The target was an SCO4402 family protein from Streptomyces.

Target sequence: MSEEEIRLPEMRAGVIAAVQALADGEYQRRVWIDRIYPTPGYFDDFTLTFNILEDAAILDDPYAAIGRTLASEGEATALSALSDRLVRIIQEVGAESPDGAFLASPSWNGVIEAARSALALMTR

Starting binder sequence: QKSKLYAKFERSDDTQRYSIYRRGDDGDDEFLATVELEIDDDDGKVRIYVEDDDDDAEPPFEGNSDDEDKLWKAKMELRRALKQLLAKLQ

The two are predicted to dock like this:
């Protein structure tokens, strides 16, 4: 399914950007933890990144997003795996925990790897 | 360079709010501004309010929550307003 067939292409772009942030541990350490931003007015953290995915309605049932924001079952399967790991780590670490607590979790590398897999499918 | 600005997010059934602070050297953080999205329960209208210490209130953004695309765009506008306000406050 091409991007011209995606019903909500701007939402898809937002999902890709959020997945890209989750896939990049160096960026997370630099931006989320050290707050070294590339330009004035730049801001990002785990909460803002996660909010994008929640607002796009793809965490609960990514398969329902095929044709809307996702192009294939492969993308939906990859995002389902990412969603499962996010849910588990939020339950384990605590939803109100600072970003450093998430990054320090032994489960966080699994989140990064799932995000990398999804990103590869969504960006070819 | 490490930024002294940060935001805290709060969510309820019909609101999403980012509050911007400046980190103090001794933990005396200063509240600077808020951007907030509200959904009216009765008519489904979506409004974004920007309040800062400068008292230059912008007119509220108005959208509609009855369309998934429009609601997404309103939430994009909330995040855009946050980033604009951060740039203004730097």
């Amino acid at each position: 399914m091409s991007e011209e067939e995606i019903r909500l292409p701007e939402m898809r772009a937002g999902v890709i950007a959020a997945v890209q942030a989750l896939a990049d541990g160096e960026y997370q350490r630099r931006v989320w933890i050290d707050r070294i931003y590339p330009t004035p007015g730049y801001f990002d953290d785990f909460t803002l990144t996660f909010n994008i995915l929640e607002d796009a309605a793809i965490l609960d049932d990514p398969y329902a997003a095929i044709g809307r924001t996702l192009a294939s079952e492969g993308e939906a399967t990859a995002l389902s795996a990412l969603s499962d790991r996010l849910v588990r780590i939020i339950q384990e670490v605590g939803a109100e925990s600072p970003d450093g607590a998430f990054l320090a979790s032994p489960s966080w590398n699994g989140v990064i790897e799932a995000a990398r897999s999804a990103l590869a499918l969504m960006t070819r | 360079q490490k930024s002294k600005l940060y935001a805290k997010f709060e969510r309820s059934d019909d609101t999403q709010r980012y509050s911007i602070y400046r980190r103090g050297d001794d933990g005396d953080d200063e509240f600077l501004a808020t951007v907030e999205l509200e959904i009216d329960d009765d008519d489904g209208k979506v409004r974004i309010y920007v309040e800062d210490d400068d008292d230059d209130a912008e007119p509220p953004f108005e959208g509609n929550s009855d369309d998934e695309d429009k609601l997404w765009k309103a939430k994009m506008e909330l995040r855009r307003a946050l980033k604009q306000l951060l740039a203004k406050l730097q």

Nothing here was measured: all structures and effects on binding came from a structure prediction model.

Introduced into the starting design, Lys2Pro, Phe31Tyr and Trp72Leu produced no net change in predicted binding. In the binder's helix, Trp72 had rested against the target's Met11, Asp55 and Ala56; the smaller leucine kept Met11 and met Ala57 and Arg68 instead, apparently an adequate substitute. Pro2, in the opening loop, only grazed the target's Asp34, where lysine had packed, and strand position 31 stayed off the interface. The starting design remained the running best.

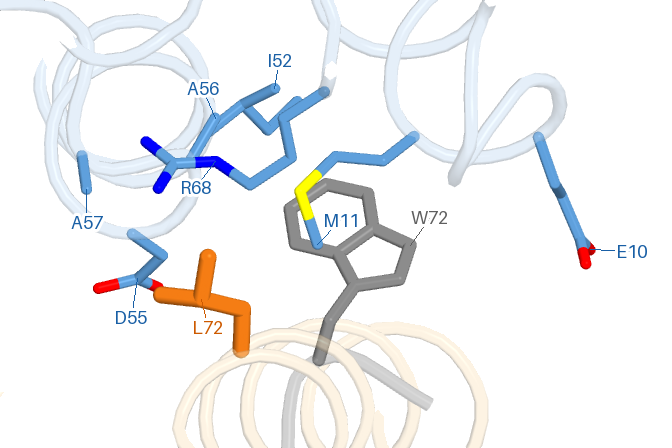
Trp72Leu near the target's Met11, Asp55, Ala57 and Arg68, with the old side chain gray, the new one orange and target residues blue. In every panel, a dashed line is a polar contact in that particular model; the text goes by what most predictions agree on, which may be fewer bonds.

The consequence of Ala7Met, Lys75Gly and Leu82Asn was greatly weakened predicted binding, and the model could not place the variant reliably. In the binder's first strand, Ala7 had lain against the target's Phe43. In the helix, Lys75 had formed a salt bridge with the target's Asp55, and Leu82 had brushed Phe43 and Leu48. Crowding by methionine, destabilization of the helix by glycine and a polar amide beside nonpolar groups were all possible causes.

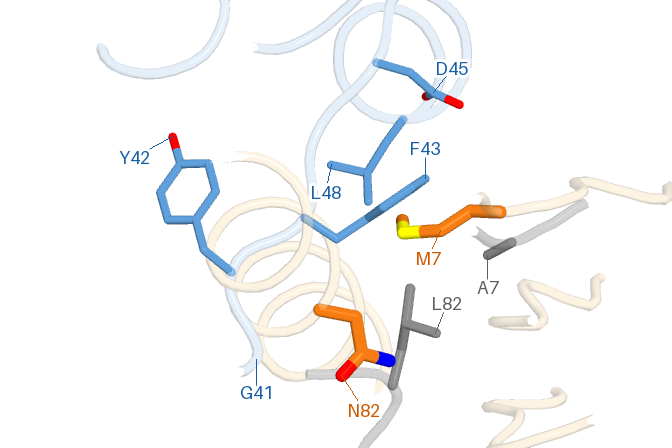
Ala7Met and Leu82Asn near the target's Phe43 and Leu48, with the variant laid onto the earlier pose.

In this model, Arg11Gly, Glu68Ala and Ala87Glu appeared to leave the binder no better or worse at binding. The first strand lost Arg11's salt bridges to the target's Glu54 and Asp55, and the helix lost Glu68's contacts with the target's Leu8 and Arg68. The hydrogen bond from binder Tyr18 to target Asn51 also disappeared, while Glu87 remained peripheral. These polar interactions seemed dispensable, perhaps because water competed for the same groups. Nothing was carried forward.

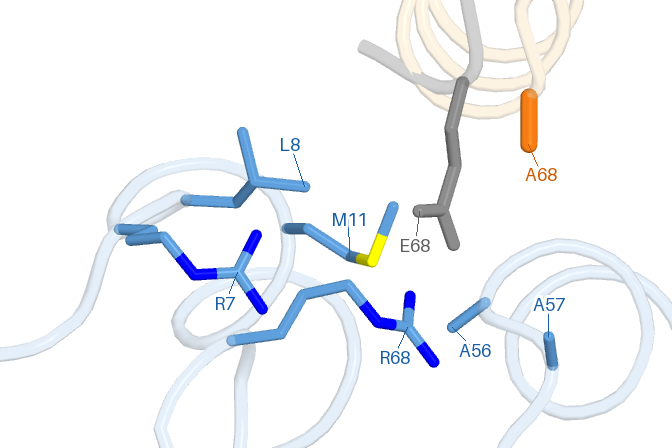
Glu68Ala near the target's Leu8 and Arg68.

Once the binder acquired Lys2Pro alone, the modelled complex was more stable, and this variant became the running best. Proline exchanged lysine's packing against the target's Asp34 for glancing contact with Asp34, Arg35 and Ile36. Elsewhere, binder Arg11 gained a hydrogen bond to target Asn51, and binder Glu68 reached target Met11. The local contacts hardly explained the gain, though proline may have usefully stiffened the loop. Its partners in the first variant had perhaps masked the benefit.

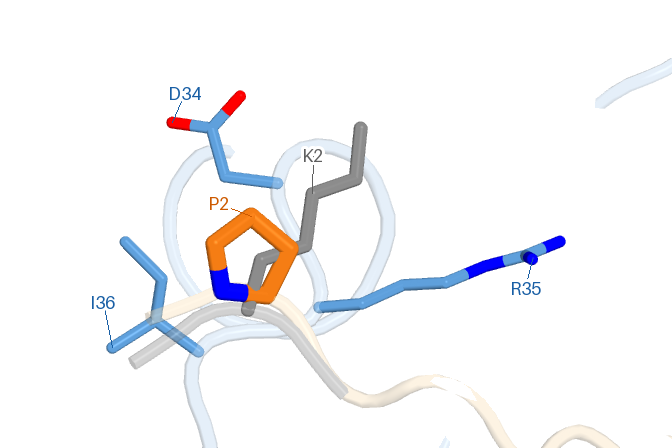
Lys2Pro beside the target's Asp34, Arg35 and Ile36.

Introduced into the running best, Ala7Val, Lys73Gln and Arg79Phe produced a large loss in predicted binding. Phe79, in the helix, lay against the target's Leu48 and Ile52 but could not replace arginine's salt bridge to Asp55. Val7 still met the target's Phe43, and Gln73 only skimmed Leu8. Leaving the carboxylate without a polar partner at position 79 may have been costly, as may the branched side chain at position 7.

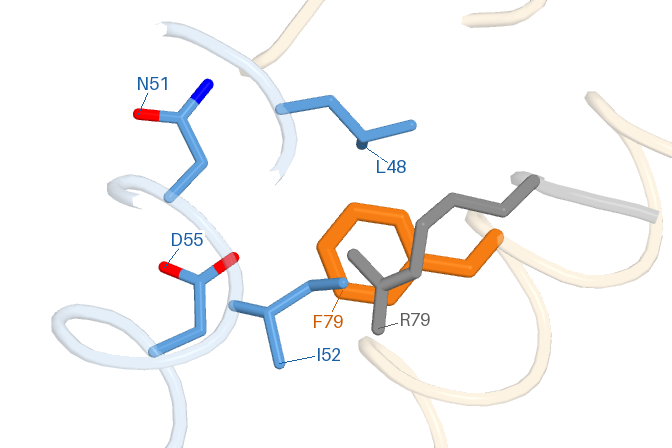
Arg79Phe among the target's Leu48, Asn51, Ile52 and Asp55.

The consequence of Tyr6Arg, Phe9Ile and Leu86His was a steep fall in predicted binding, with no dependable model of the complex. In the first strand, Tyr6 had lain against the target's Arg35, and Phe9 against Thr47 and Asn51; in the helix, Leu86 had covered the target's Gly41 and Phe43. The variant brought a positive charge toward Arg35, removed a flat ring and made a nonpolar contact more polar. Any of these could have been responsible.

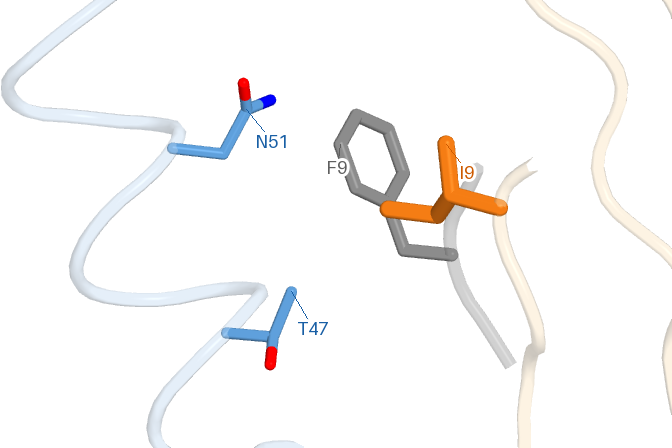
Phe9Ile near the target's Thr47 and Asn51, with the variant laid onto the earlier pose.

In this model, Leu5Val, Glu68Asp and Lys75Glu appeared to leave the binder worse at binding. Strand residue Val5, like leucine, merely brushed the target's Tyr37. The shorter Asp68 lost the salt bridge to the target's Arg68 and most of its packing, while Glu75 put a negative charge beside the target's Asp55, where lysine had supplied a positive one. Since alanine had been tolerated at binder position 68, this repulsion was the likelier cause.

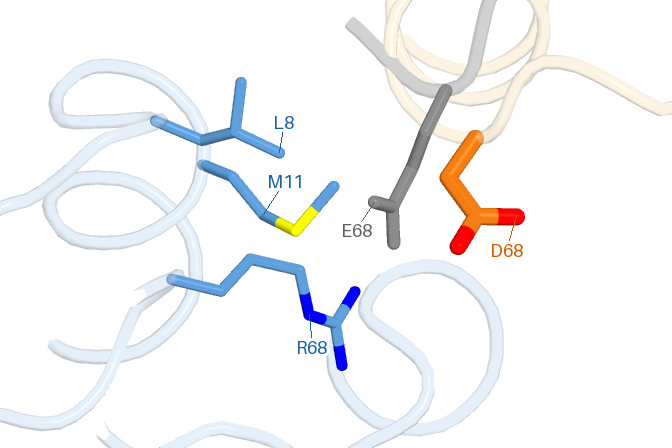
Glu68Asp near the target's Leu8, Met11 and Arg68.

With the helix replacements Asp69Glu, Met76His and Ala87Lys, the complex was predicted to be more stable, and all three entered the running best. Glu69 kept aspartate's contact with the target's Leu8 but no longer sat close to the like-charged Glu10. His76 made no consistent contact, and Lys87 only skimmed the target's Pro40 and Gly41. Binder Trp72 gained contact with target Glu10, and binder Gln90 with Pro40, although binder Arg11 lost its bridge to Asp55. Relief of repulsion was a plausible, unproven explanation.

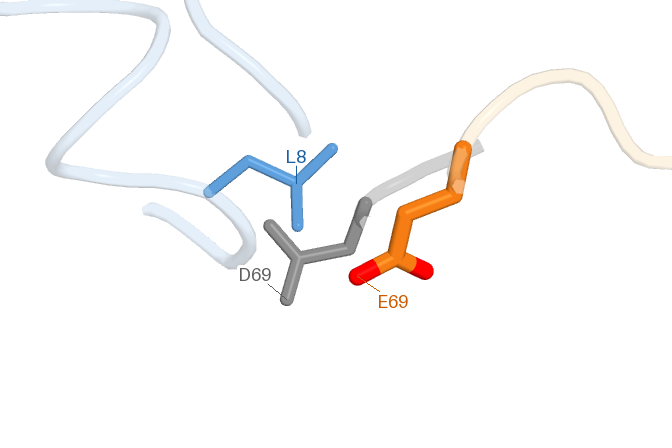
Asp69Glu beside the target's Leu8.

Introduced into the running best, Leu86Ile produced no net change in predicted binding and was not kept. Isoleucine lay against the target's Gly41 and Phe43 just as leucine had, although binder Gln90 lost contact with Pro40. This site near the end of the binder's helix seemed to accept either shape of aliphatic side chain.

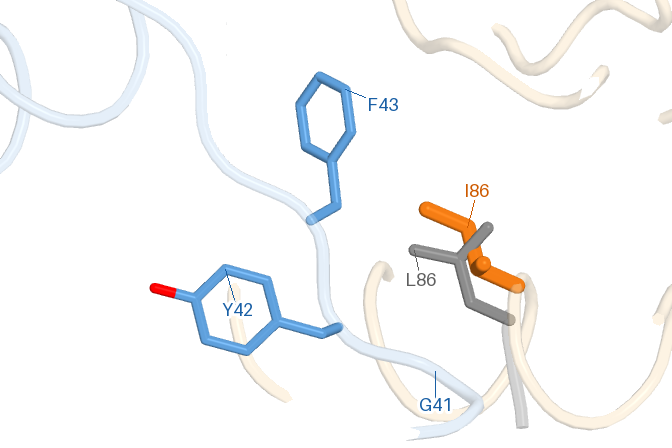
Leu86Ile beside the target's Gly41, Tyr42 and Phe43.

The consequence of Leu5Thr, Ala7Met and Trp72Asn was severely weakened predicted binding, and the binder's position became uncertain. Leu5 had made only light contact with the target's Tyr37, but Trp72 had spread across Glu10, Met11 and Asp55, a surface that a small, polar asparagine was unlikely to cover. Methionine again replaced the alanine facing the target's Phe43. Every variant enlarging binder position 7 had fared badly, suggesting a tight space, though none isolated that replacement.

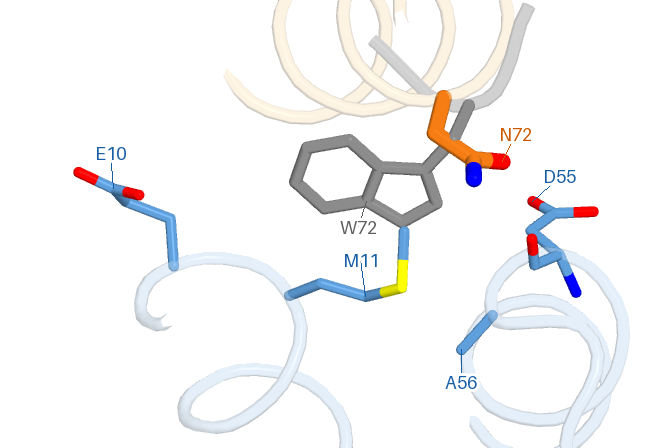
Trp72Asn near the target's Glu10, Met11 and Asp55, with the variant laid onto the earlier pose.

In this model, Arg23Met, Lys75Arg and Leu86Lys appeared to leave the binder far worse at binding, with no trustworthy placement on the target. Methionine removed a second-strand charge that had been close to the target's Arg35, and arginine preserved the charge that had paired with Asp55. Lys86, however, put a charge where leucine had covered the target's Gly41 and Phe43. That made it the leading suspect, consistent with the results for histidine and isoleucine there, although the bulkier Arg75 could have contributed.

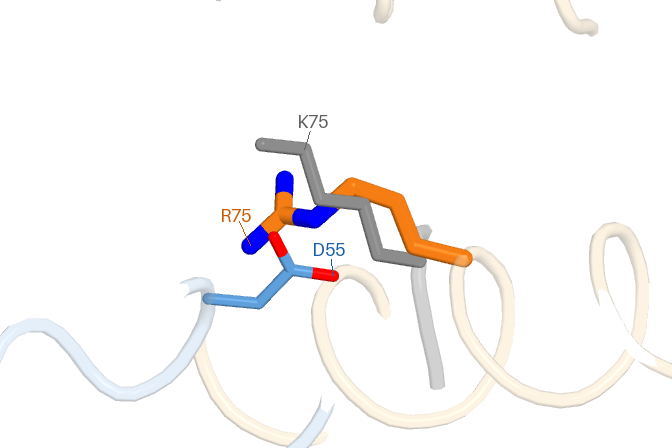
Lys75Arg near the target's Asp55, with the variant laid onto the earlier pose.

After the binder acquired Tyr6Ile, Lys73Ile and Arg79His, the modelled complex was more stable, and this variant became the running best. Ile6 kept tyrosine's contact with the target's Arg35 and added Phe43, while Ile73 met Leu8 from a helix position that had made no lasting contact. His79 lay against the target's Asn51 and Ile52 and hydrogen-bonded to Asp55, replacing arginine's salt bridge with a polar link that phenylalanine could not offer.

The binder's backbone hydrogen bond from Ser3 to target Arg35 gave way to one from Leu5 to Tyr37. Binder Tyr18 also reached target Leu48, and binder Glu69 paired with target Arg7. Broader nonpolar contact with a polar partner retained for Asp55 may have explained the gain, but no single replacement could be credited.

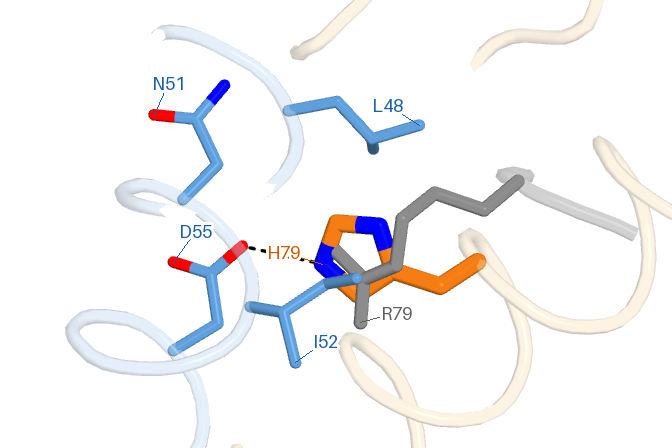
Arg79His among the target's Leu48, Asn51, Ile52 and Asp55.

Introduced into the running best, the second-strand replacements Gln16Lys, Arg23Glu and Gly24Asp produced no net change in predicted binding. Lys16 turned a glancing contact with the target's Asp55 into a salt bridge, Glu23 formed a new one with Arg35, and Asp24 stayed clear of the target. The attraction may only have repaid the cost of stripping water from the charges. The variant was set aside.

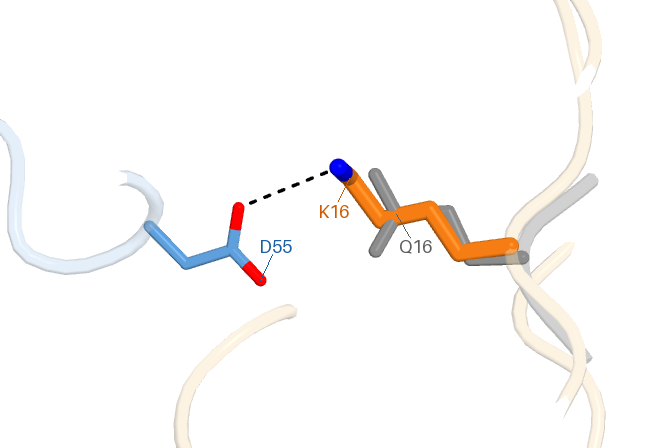
Gln16Lys beside the target's Asp55.

The consequence of Lys4Ile was preserved binding in the prediction, and the running best stood. Early in the first strand, lysine had hydrogen-bonded to the backbone of the target's Asp34 and rested against Arg35. Isoleucine gave up that bond, kept Arg35 and added Tyr37, apparently an even trade of polar for nonpolar contact.

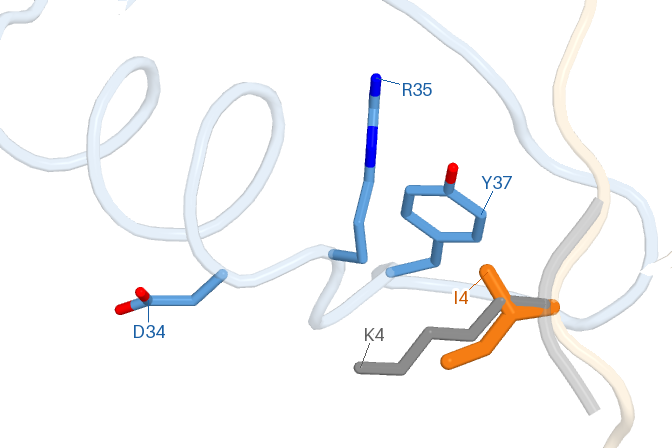
Lys4Ile near the target's Asp34, Arg35 and Tyr37.

In this model, Gln16Lys, Trp72Leu and Leu85Ala appeared to leave binding much as it was. Lys16 again paired with the target's Asp55, and Leu72 matched the contacts that tryptophan now made with the target's Ala57 and Arg68. Helix position 85 remained off the interface. As in the first variant, binder position 72 seemed not to require an aromatic ring. None of these replacements was retained.

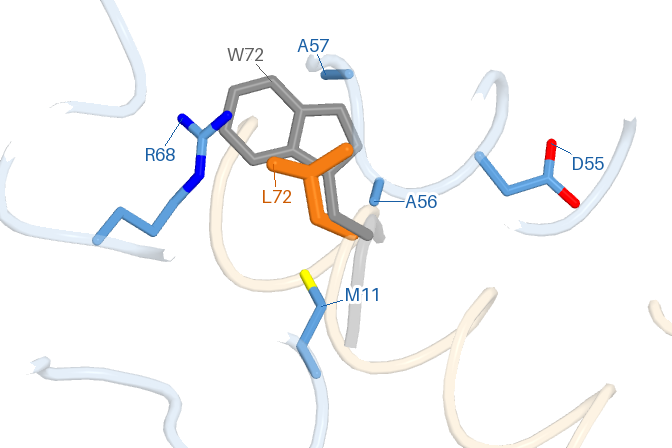
Trp72Leu near the target's Met11, Ala57 and Arg68.

With Tyr18Asp, the complex was predicted to be far less stable, and no convincing binding arrangement emerged. From the second strand, tyrosine had rested against the target's Leu48 and hydrogen-bonded to Asn51. Aspartate removed the ring, shortened the reach and presented a negative charge to an acidic face. Because that hydrogen bond had once vanished without penalty, the lost bulk or added charge probably mattered more, possibly for the binder's own fold too.

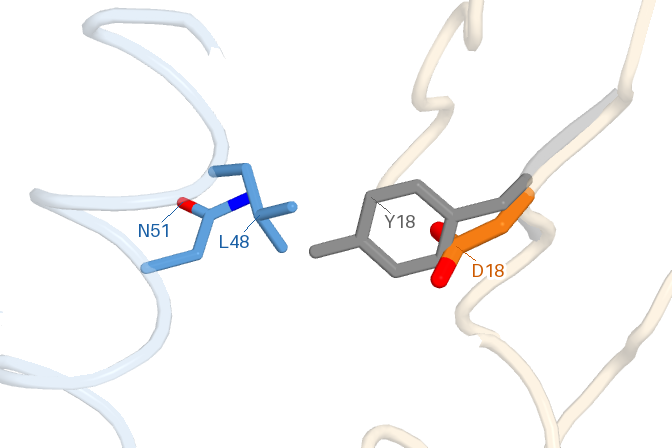
Tyr18Asp near the target's Leu48 and Asn51, with the variant laid onto the earlier pose.

The best design overall carried Lys2Pro, Tyr6Ile, Asp69Glu, Lys73Ile, Met76His, Arg79His and Ala87Lys. Its interface was modelled with confidence, and its predicted binding was far better than that of the starting design.

Final binder sequence: QPSKLIAKFERSDDTQRYSIYRRGDDGDDEFLATVELEIDDDDGKVRIYVEDDDDDAEPPFEGNSDDEEKLWIAKHELHRALKQLLKKLQ

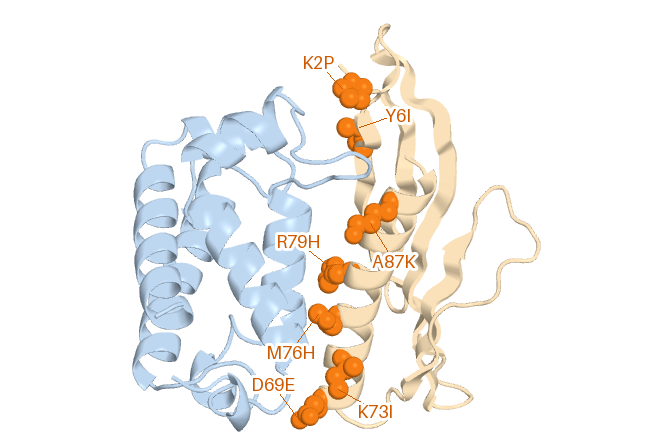
The final complex, with the target pale blue, the binder pale orange and side chains that differ from the start as orange spheres.

The predictions favored a binder that covered the target's Phe43 with nonpolar side chains: isoleucine at position 6, a small alanine at 7, and leucine or isoleucine at 86. Along the target's helix from Thr47 to Ile52, they favored the binder's aromatic Phe9 and Tyr18 together with Leu82, with the clearest evidence for Tyr18. The target's Asp55 was best met by lysine at binder position 75 and a hydrogen-bond donor such as histidine at 79. Binder Glu69 and Ile73 suited the target's Arg7 and Leu8, position 72 accepted tryptophan or leucine, and proline was preferred at position 2.

The predictions argued against aspartate at binder position 18 and, less certainly because replacements came in groups, against bulk at 7, polar side chains at 72, 82 or 86, an acid at 75 and a purely nonpolar ring at 79. Extra salt bridges from the binder's second strand brought no predicted advantage.